Engineer: The target is IscA, an iron-binding protein of Fe-S cluster assembly from Paenibacillus. Its site combines strands, a helical surface and nearby loops.

Target sequence: MKISDSAKVFIENIMKDNEGKILRISQTSSGCCDPNVNLALDDAKIEDHIQTINDIQVVIEPERVTILNNIILDLDEGNLVILNEGSSCC

The starting minibinder, 70 residues long: SLFYEKDLKAKSKKDAISLARKEILEHRDLGAPYYNFNIDYIDKNGRLKRMNIMGFLSDGKIYLLLQELN

Computed backbone of the complex, before any changes:
């Protein structure tokens, strides 16, 4: 998973109002191609595996890390967007 | 459940984003932790597309996450 510099700035602005939160990423679809994802600002749990991606603390379920490997968080016209760099998950 | 969901239709991607913002503002008093929309829209090439928009309210501002589904 990658986070662009512009997406980083957007996320940091959100997190200023939510100090102590982490960015939790989960998959909402059962399809293996073009996975749908959810982002949430959440409290860290003791059992969370926290990763740092472009200086953003992120939690991804261990079984989801490979599926989300090609996902890019980017900014498009002032909105956070999810891009899939490689679509060959099947 | 407390979150708000709705399927929407829009004339374009820009209209889809504006419609999602309008729906969030009209229902902000529900106390929902987030908003979730699946929106059909017509792209610049006249093709039918589908998008998921998740919305969050923070400090009076609307933050959107956009995800193309098709």
């Amino acid at each position: 998973m990658k986070i662009s510099d512009s997406a980083k700035v957007f996320i940091e602005n959100i997190m200023k109002d939510n100090e102590g939160k982490i960015l939790r990423i989960s998959q909402t679809s059962s399809g293996c191609c073009d996975p749908n994802v959810n982002l949430a600002l959440d409290d860290a749990k003791i059992e969370d595996h926290i990763q740092t991606i472009n200086d953003i603390q992120v939690v991804i379920e261990p079984e989801r890390v490979t599926i989300l490997n090609n996902i890019i968080l980017d900014l498009d016209e002032g909105n956070l967007v999810i891009l899939n760099e490689g679509s060959s998950c099947c | 459940s407390l979150f708000y969901e709705k399927d929407l239709k829009a004339k374009s991607k820009k209209d889809a984003i504006s419609l999602a913002r309008k729906e969030i503002l009209e229902h902000r008093d529900l106390g929902a932790p987030y908003y979730n929309f699946n929106i059909d829209y017509i792209d610049k090439n006249g093709r039918l597309k589908r998008m998921n928009i998740m919305g969050f309210l923070s400090d009076g501002k609307i933050y959107l996450l956009l995800q193309e589904l098709n």

Analyst: Every structure and binding outcome here is computed, and none is measured in an experiment.

Engineer: What does Y63Q, in the binder's fourth strand, do?

Analyst: It makes a far poorer predicted binder than the start. Y63 rests against the target's helical F10 and I14, and with glutamine no reliable complex emerges. A smaller, polar side chain probably cannot cover that hydrophobic patch.

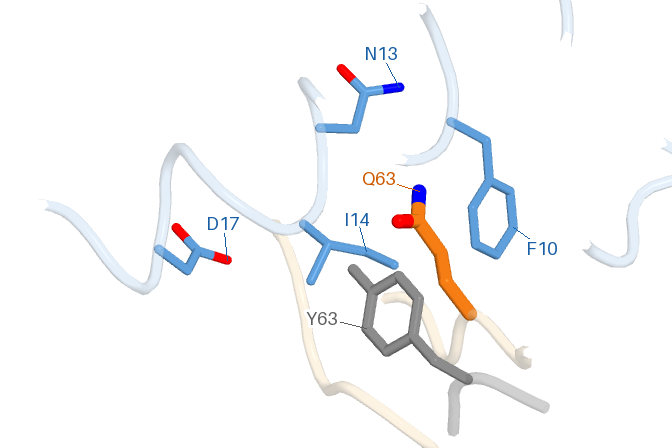
Y63Q beside target F10, N13, I14 and D17, with the old side chain gray, the new one orange and target residues blue. Throughout, dashed lines are the polar contacts of just the one model drawn; some don't hold up in repeat predictions, and the text doesn't count them.

Engineer: And F56M, in the third strand?

Analyst: This mutant is a better predicted binder and becomes the current lead. Phenylalanine only grazes target L39, whereas methionine settles against I14, perhaps because it can bend where a ring cannot. Binder Y34 also gains contact with target A40 and a hydrogen bond to the L41 backbone, while binder Q67 adds one to target N36.

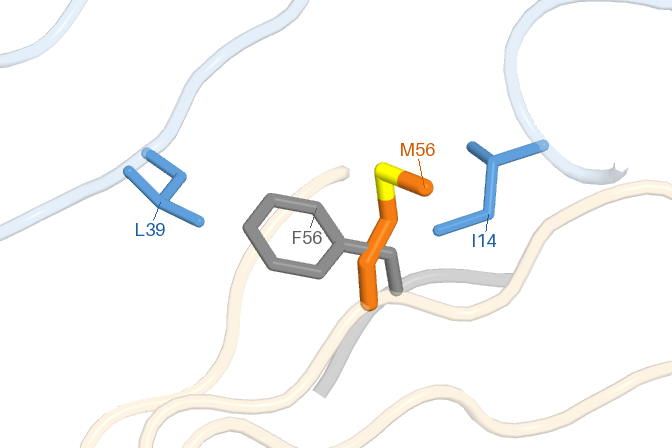
F56M with target I14 and L39.

Engineer: With M56 carried forward, how does L64I fare in the fourth strand?

Analyst: It is a much poorer predicted binder. L64 touches target N79 and pairs backbone to backbone with L80, but the mutant has no dependable placement. Branching nearer the backbone may fit badly here.

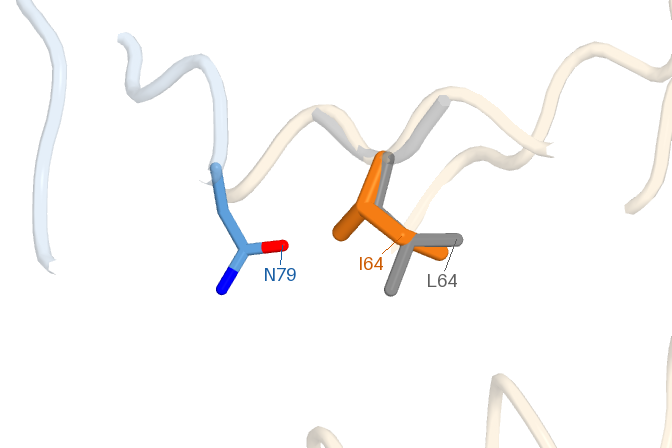
L64I with target N79.

Engineer: What about Q67L, further along that strand?

Analyst: The result is a far poorer predicted binder. Q67 lies against target N36, V37 and I82, hydrogen bonding to N36 and the V37 backbone. Leucine's side chain cannot make those bonds, which may contribute to the complex becoming uncertain.

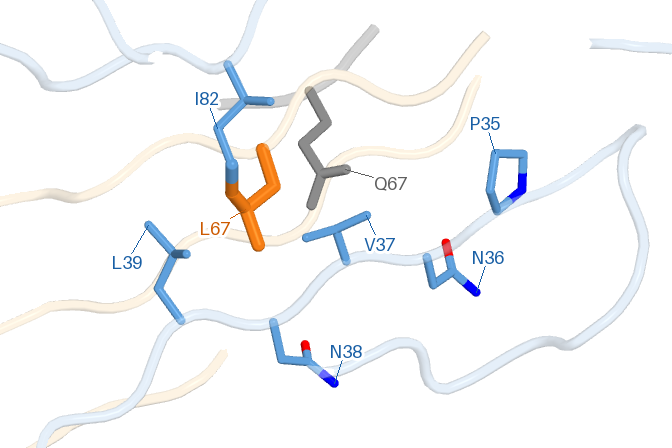
Q67L with target P35, N36, V37, N38, L39 and I82.

Engineer: Back at binder position 64, what does L64F give?

Analyst: A much poorer predicted binder than the current lead. Leucine's contacts with target N79 and L80 give way to no trustworthy arrangement. Isoleucine and phenylalanine are both hydrophobic, so leucine's particular shape seems to matter.

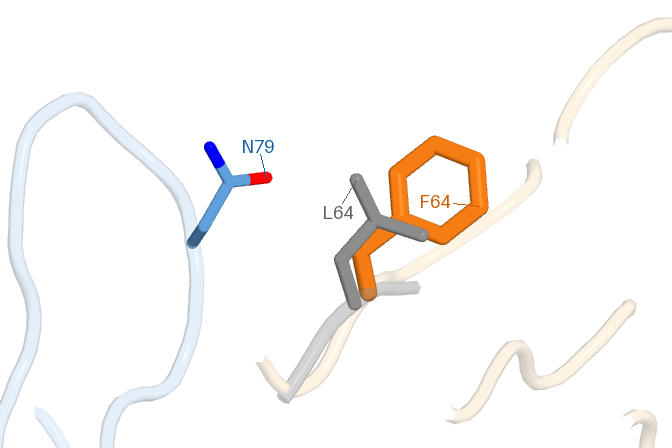
L64F with target N79.

Engineer: How about R21N, in the binder's first helix?

Analyst: That replacement yields a far poorer predicted binder. Arginine hydrogen bonds to target N79, while the asparagine mutant cannot be placed with confidence. Lost reach or lost positive charge could be responsible.

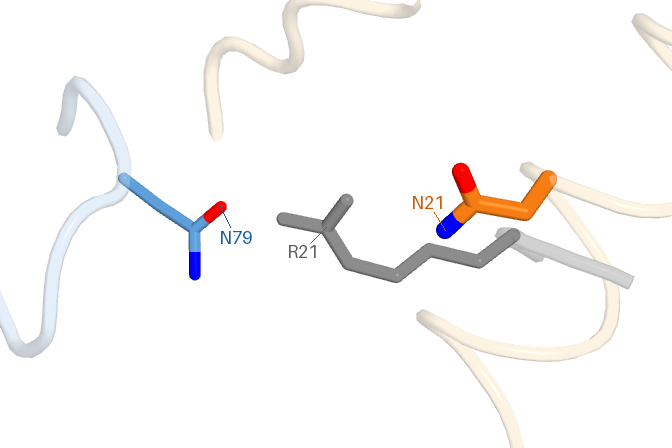
R21N with target N79.

Engineer: What happens with Q67G?

Analyst: It is a much poorer predicted binder, with no settled position on the target. Glycine removes the side chain that meets target N36, V37 and I82, and its flexibility may also loosen the strand.

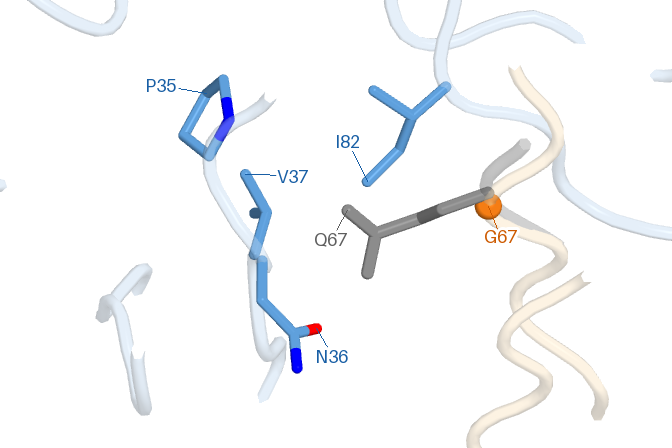
Q67G laid onto the current lead's pose, with target P35, N36, V37 and I82.

Engineer: And its neighbor, L66K?

Analyst: This too is a far poorer predicted binder. L66 sits against target N79 and V81, and its backbone hydrogen bonds to those of L80 and I82. Lysine leaves the complex unresolved, plausibly because a charge is unwelcome beside valine where the strands pair.

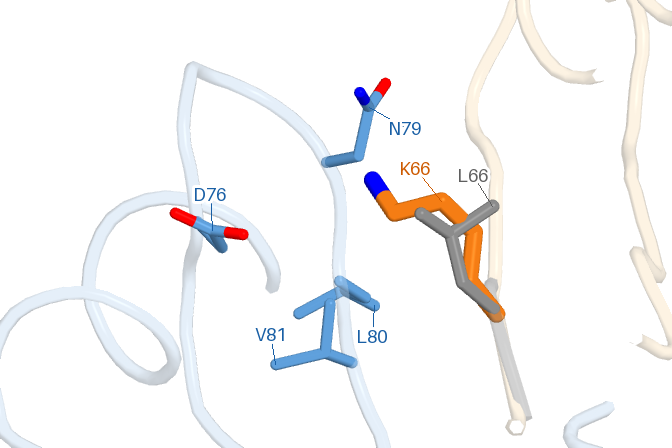
L66K laid onto the current lead's pose, with target D76, N79, L80 and V81.

Engineer: What does D59K do, in a binder loop?

Analyst: It gives a better predicted binder, which takes over as the current lead. Aspartate puts a negative charge near target D17, whereas lysine rests against that residue. Relief of the repulsion is the likely benefit.

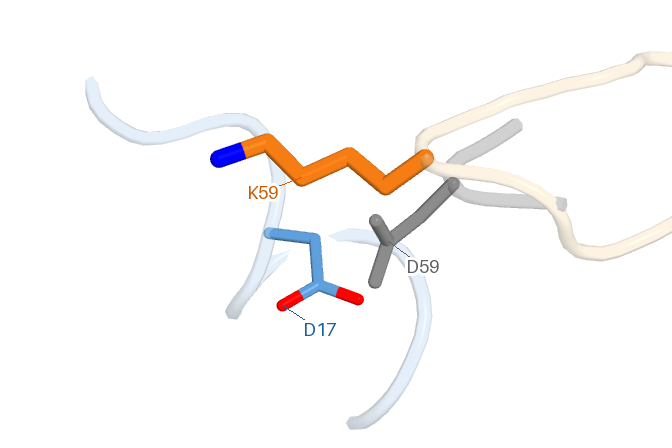
D59K with target D17.

Engineer: On top of F56M/D59K, how does Q67A compare?

Analyst: The mutant is a poorer predicted binder. Alanine still touches target I82 but loses contact with N36 and the hydrogen bonds to N36 and the V37 backbone. A methyl group apparently does only part of glutamine's job.

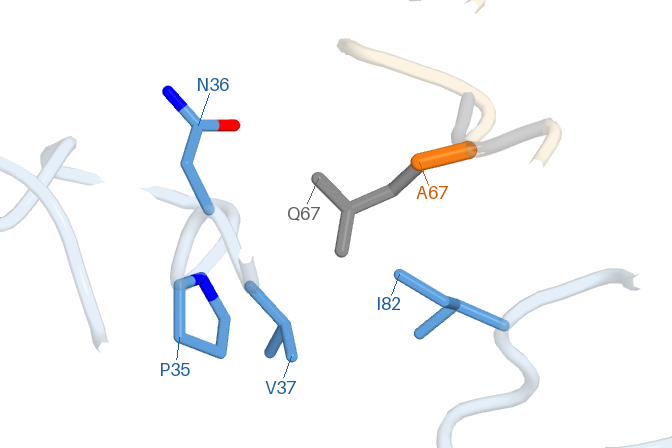
Q67A with target P35, N36, V37 and I82.

Engineer: And L65I, also in the fourth strand?

Analyst: That is a better predicted binder, and now the current lead. Isoleucine keeps leucine's contacts with target L39, L80 and I82, dropping V81. Binder K59 gains a salt bridge to target D17, and binder M56 regains its contact with I14, while binder Y34 and M54 stop touching A40 and N38, respectively. Isoleucine's preference for strands may help at this position, though the contacts alone do not settle the cause.

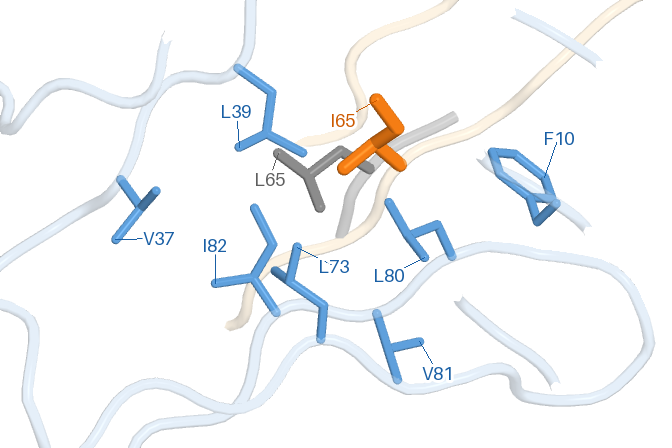
L65I with target F10, V37, L39, L73, L80, V81 and I82.

Engineer: Keeping I65 as well, what comes of Q67N?

Analyst: A far poorer predicted binder. Asparagine retains the hydrogen bond to the target's V37 backbone and the I82 contact, but no longer nestles against N36 and V37. Binder N70 also loses its packing against target D34. An amide alone seems insufficient without glutamine's length, though the contacts do not explain why alanine costs less in the previous lead.

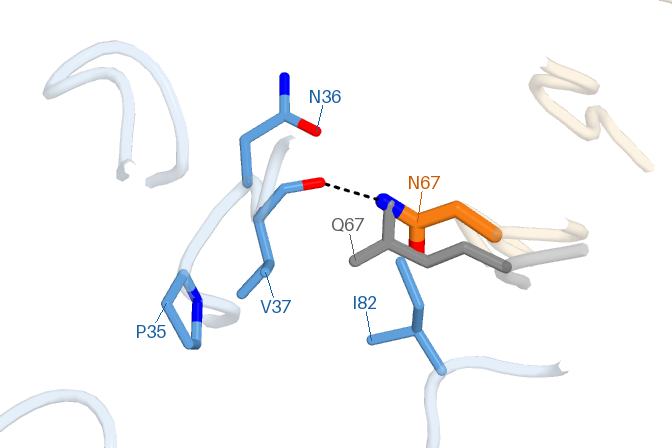
Q67N with target P35, N36, V37 and I82.

Engineer: What about E68N, next along the strand?

Analyst: It is about as good a predicted binder, so the current lead stays. Glutamate only brushes target N36, and asparagine has no lasting contact, suggesting a peripheral position. A salt bridge forms between binder K13 and target D76, while the binder's K59 bridge to D17 and N70 packing against D34 disappear.

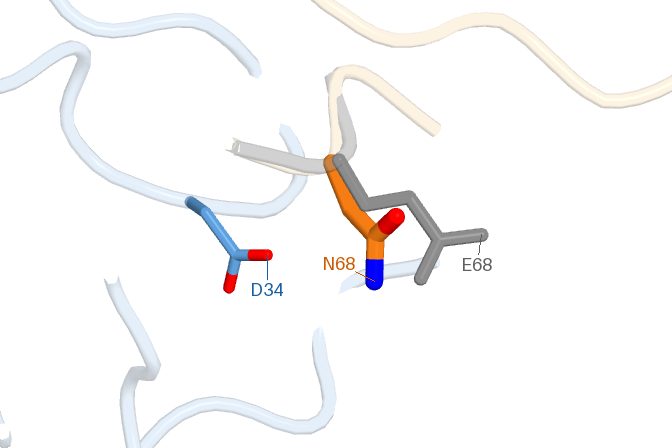
E68N with target D34.

Engineer: How does M54W fare, in the third strand?

Analyst: Tryptophan makes it a poorer predicted binder. Methionine touches target L39; tryptophan instead lies against N38 and hydrogen bonds to it. Binder K13 gains a salt bridge to target D76 and binder S58 a hydrogen bond to N18, but K59 loses its bridge to target D17. The bulky ring may fit less well despite the added polar contacts.

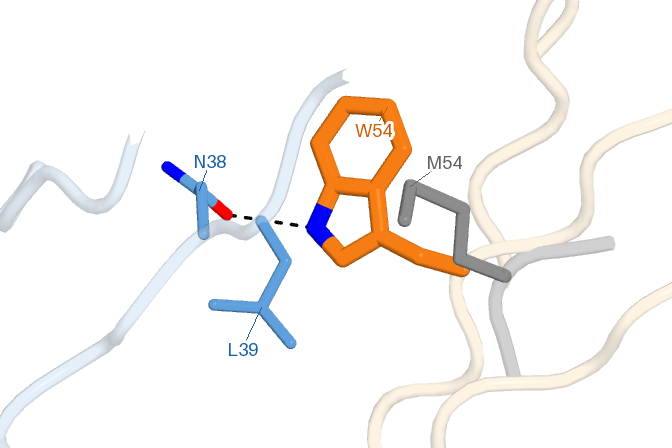
M54W with target N38 and L39.

Engineer: Returning to the first helix, what does R21K do?

Analyst: The mutant is neither a better nor a poorer predicted binder, and R21 stays. Lysine loses the hydrogen bond to target N79 and finds no stable partner. Binder K13, S58 and K59 change contacts just as with M54W. Set beside R21N, this suggests that a long, positive side chain matters more than that hydrogen bond.

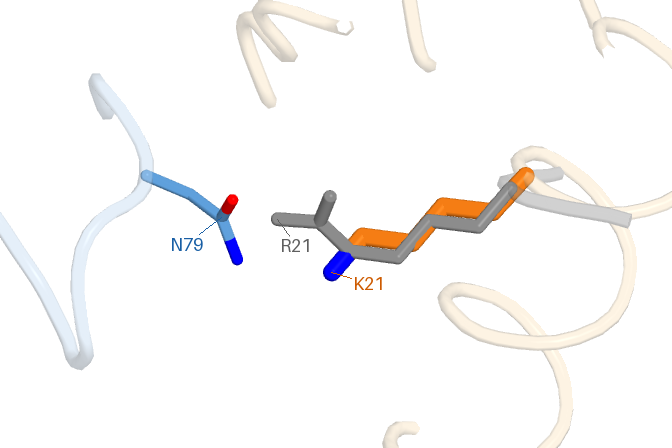
R21K with target N79.

Engineer: And L66Y?

Analyst: It is a poorer predicted binder. Tyrosine preserves leucine's backbone pairing and its contacts with target N79 and V81, and it also touches D76, hydrogen bonding to both side chain and backbone. Binder N70 loses its packing against target D34, but the contacts do not clearly explain the decline.

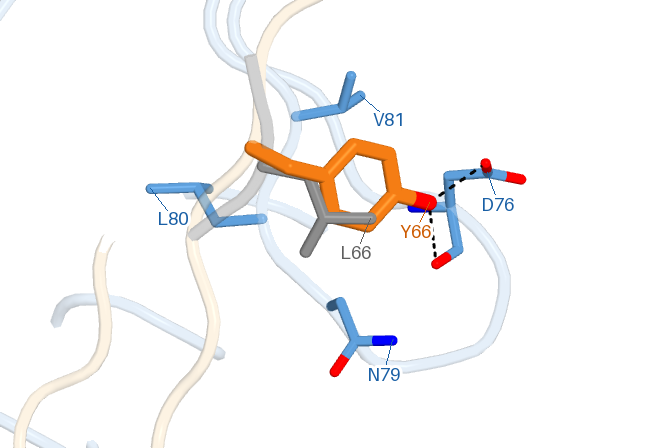
L66Y with target D76, N79, L80 and V81.

Engineer: Which design is best overall?

Analyst: F56M/D59K/L65I, a far better predicted binder than the start, with a confidently modelled interface.

Its sequence: SLFYEKDLKAKSKKDAISLARKEILEHRDLGAPYYNFNIDYIDKNGRLKRMNIMGMLSKGKIYLILQELN

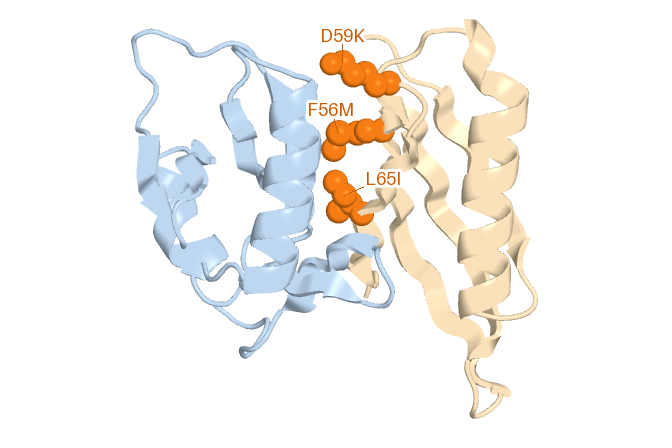
The whole final complex, with the target pale blue, the binder pale orange and the F56M/D59K/L65I side chains as orange spheres.

Engineer: So what does this target want from a binder?

Analyst: The predictions favor a strand that pairs with the backbone of target L80 and I82 and carries closely fitted side chains. On the binder, that means aromatic Y63 over target F10 and I14, leucines at 64 and 66, isoleucine at 65 against target L39, L80 and I82, and glutamine at 67 reaching target N36 and V37. Around that strand, they favor flexible methionines at binder positions 54 and 56, a positive charge at 59 facing target D17, and a long, positive side chain at 21.

They argue against an acid facing target D17 and, on the binder, against glutamine at 63, isoleucine or phenylalanine at 64, lysine or tyrosine at 66, a shorter or nonpolar side chain at 67, tryptophan at 54 and asparagine at 21. Extra hydrogen bonds from a larger side chain do not by themselves make a better predicted binder.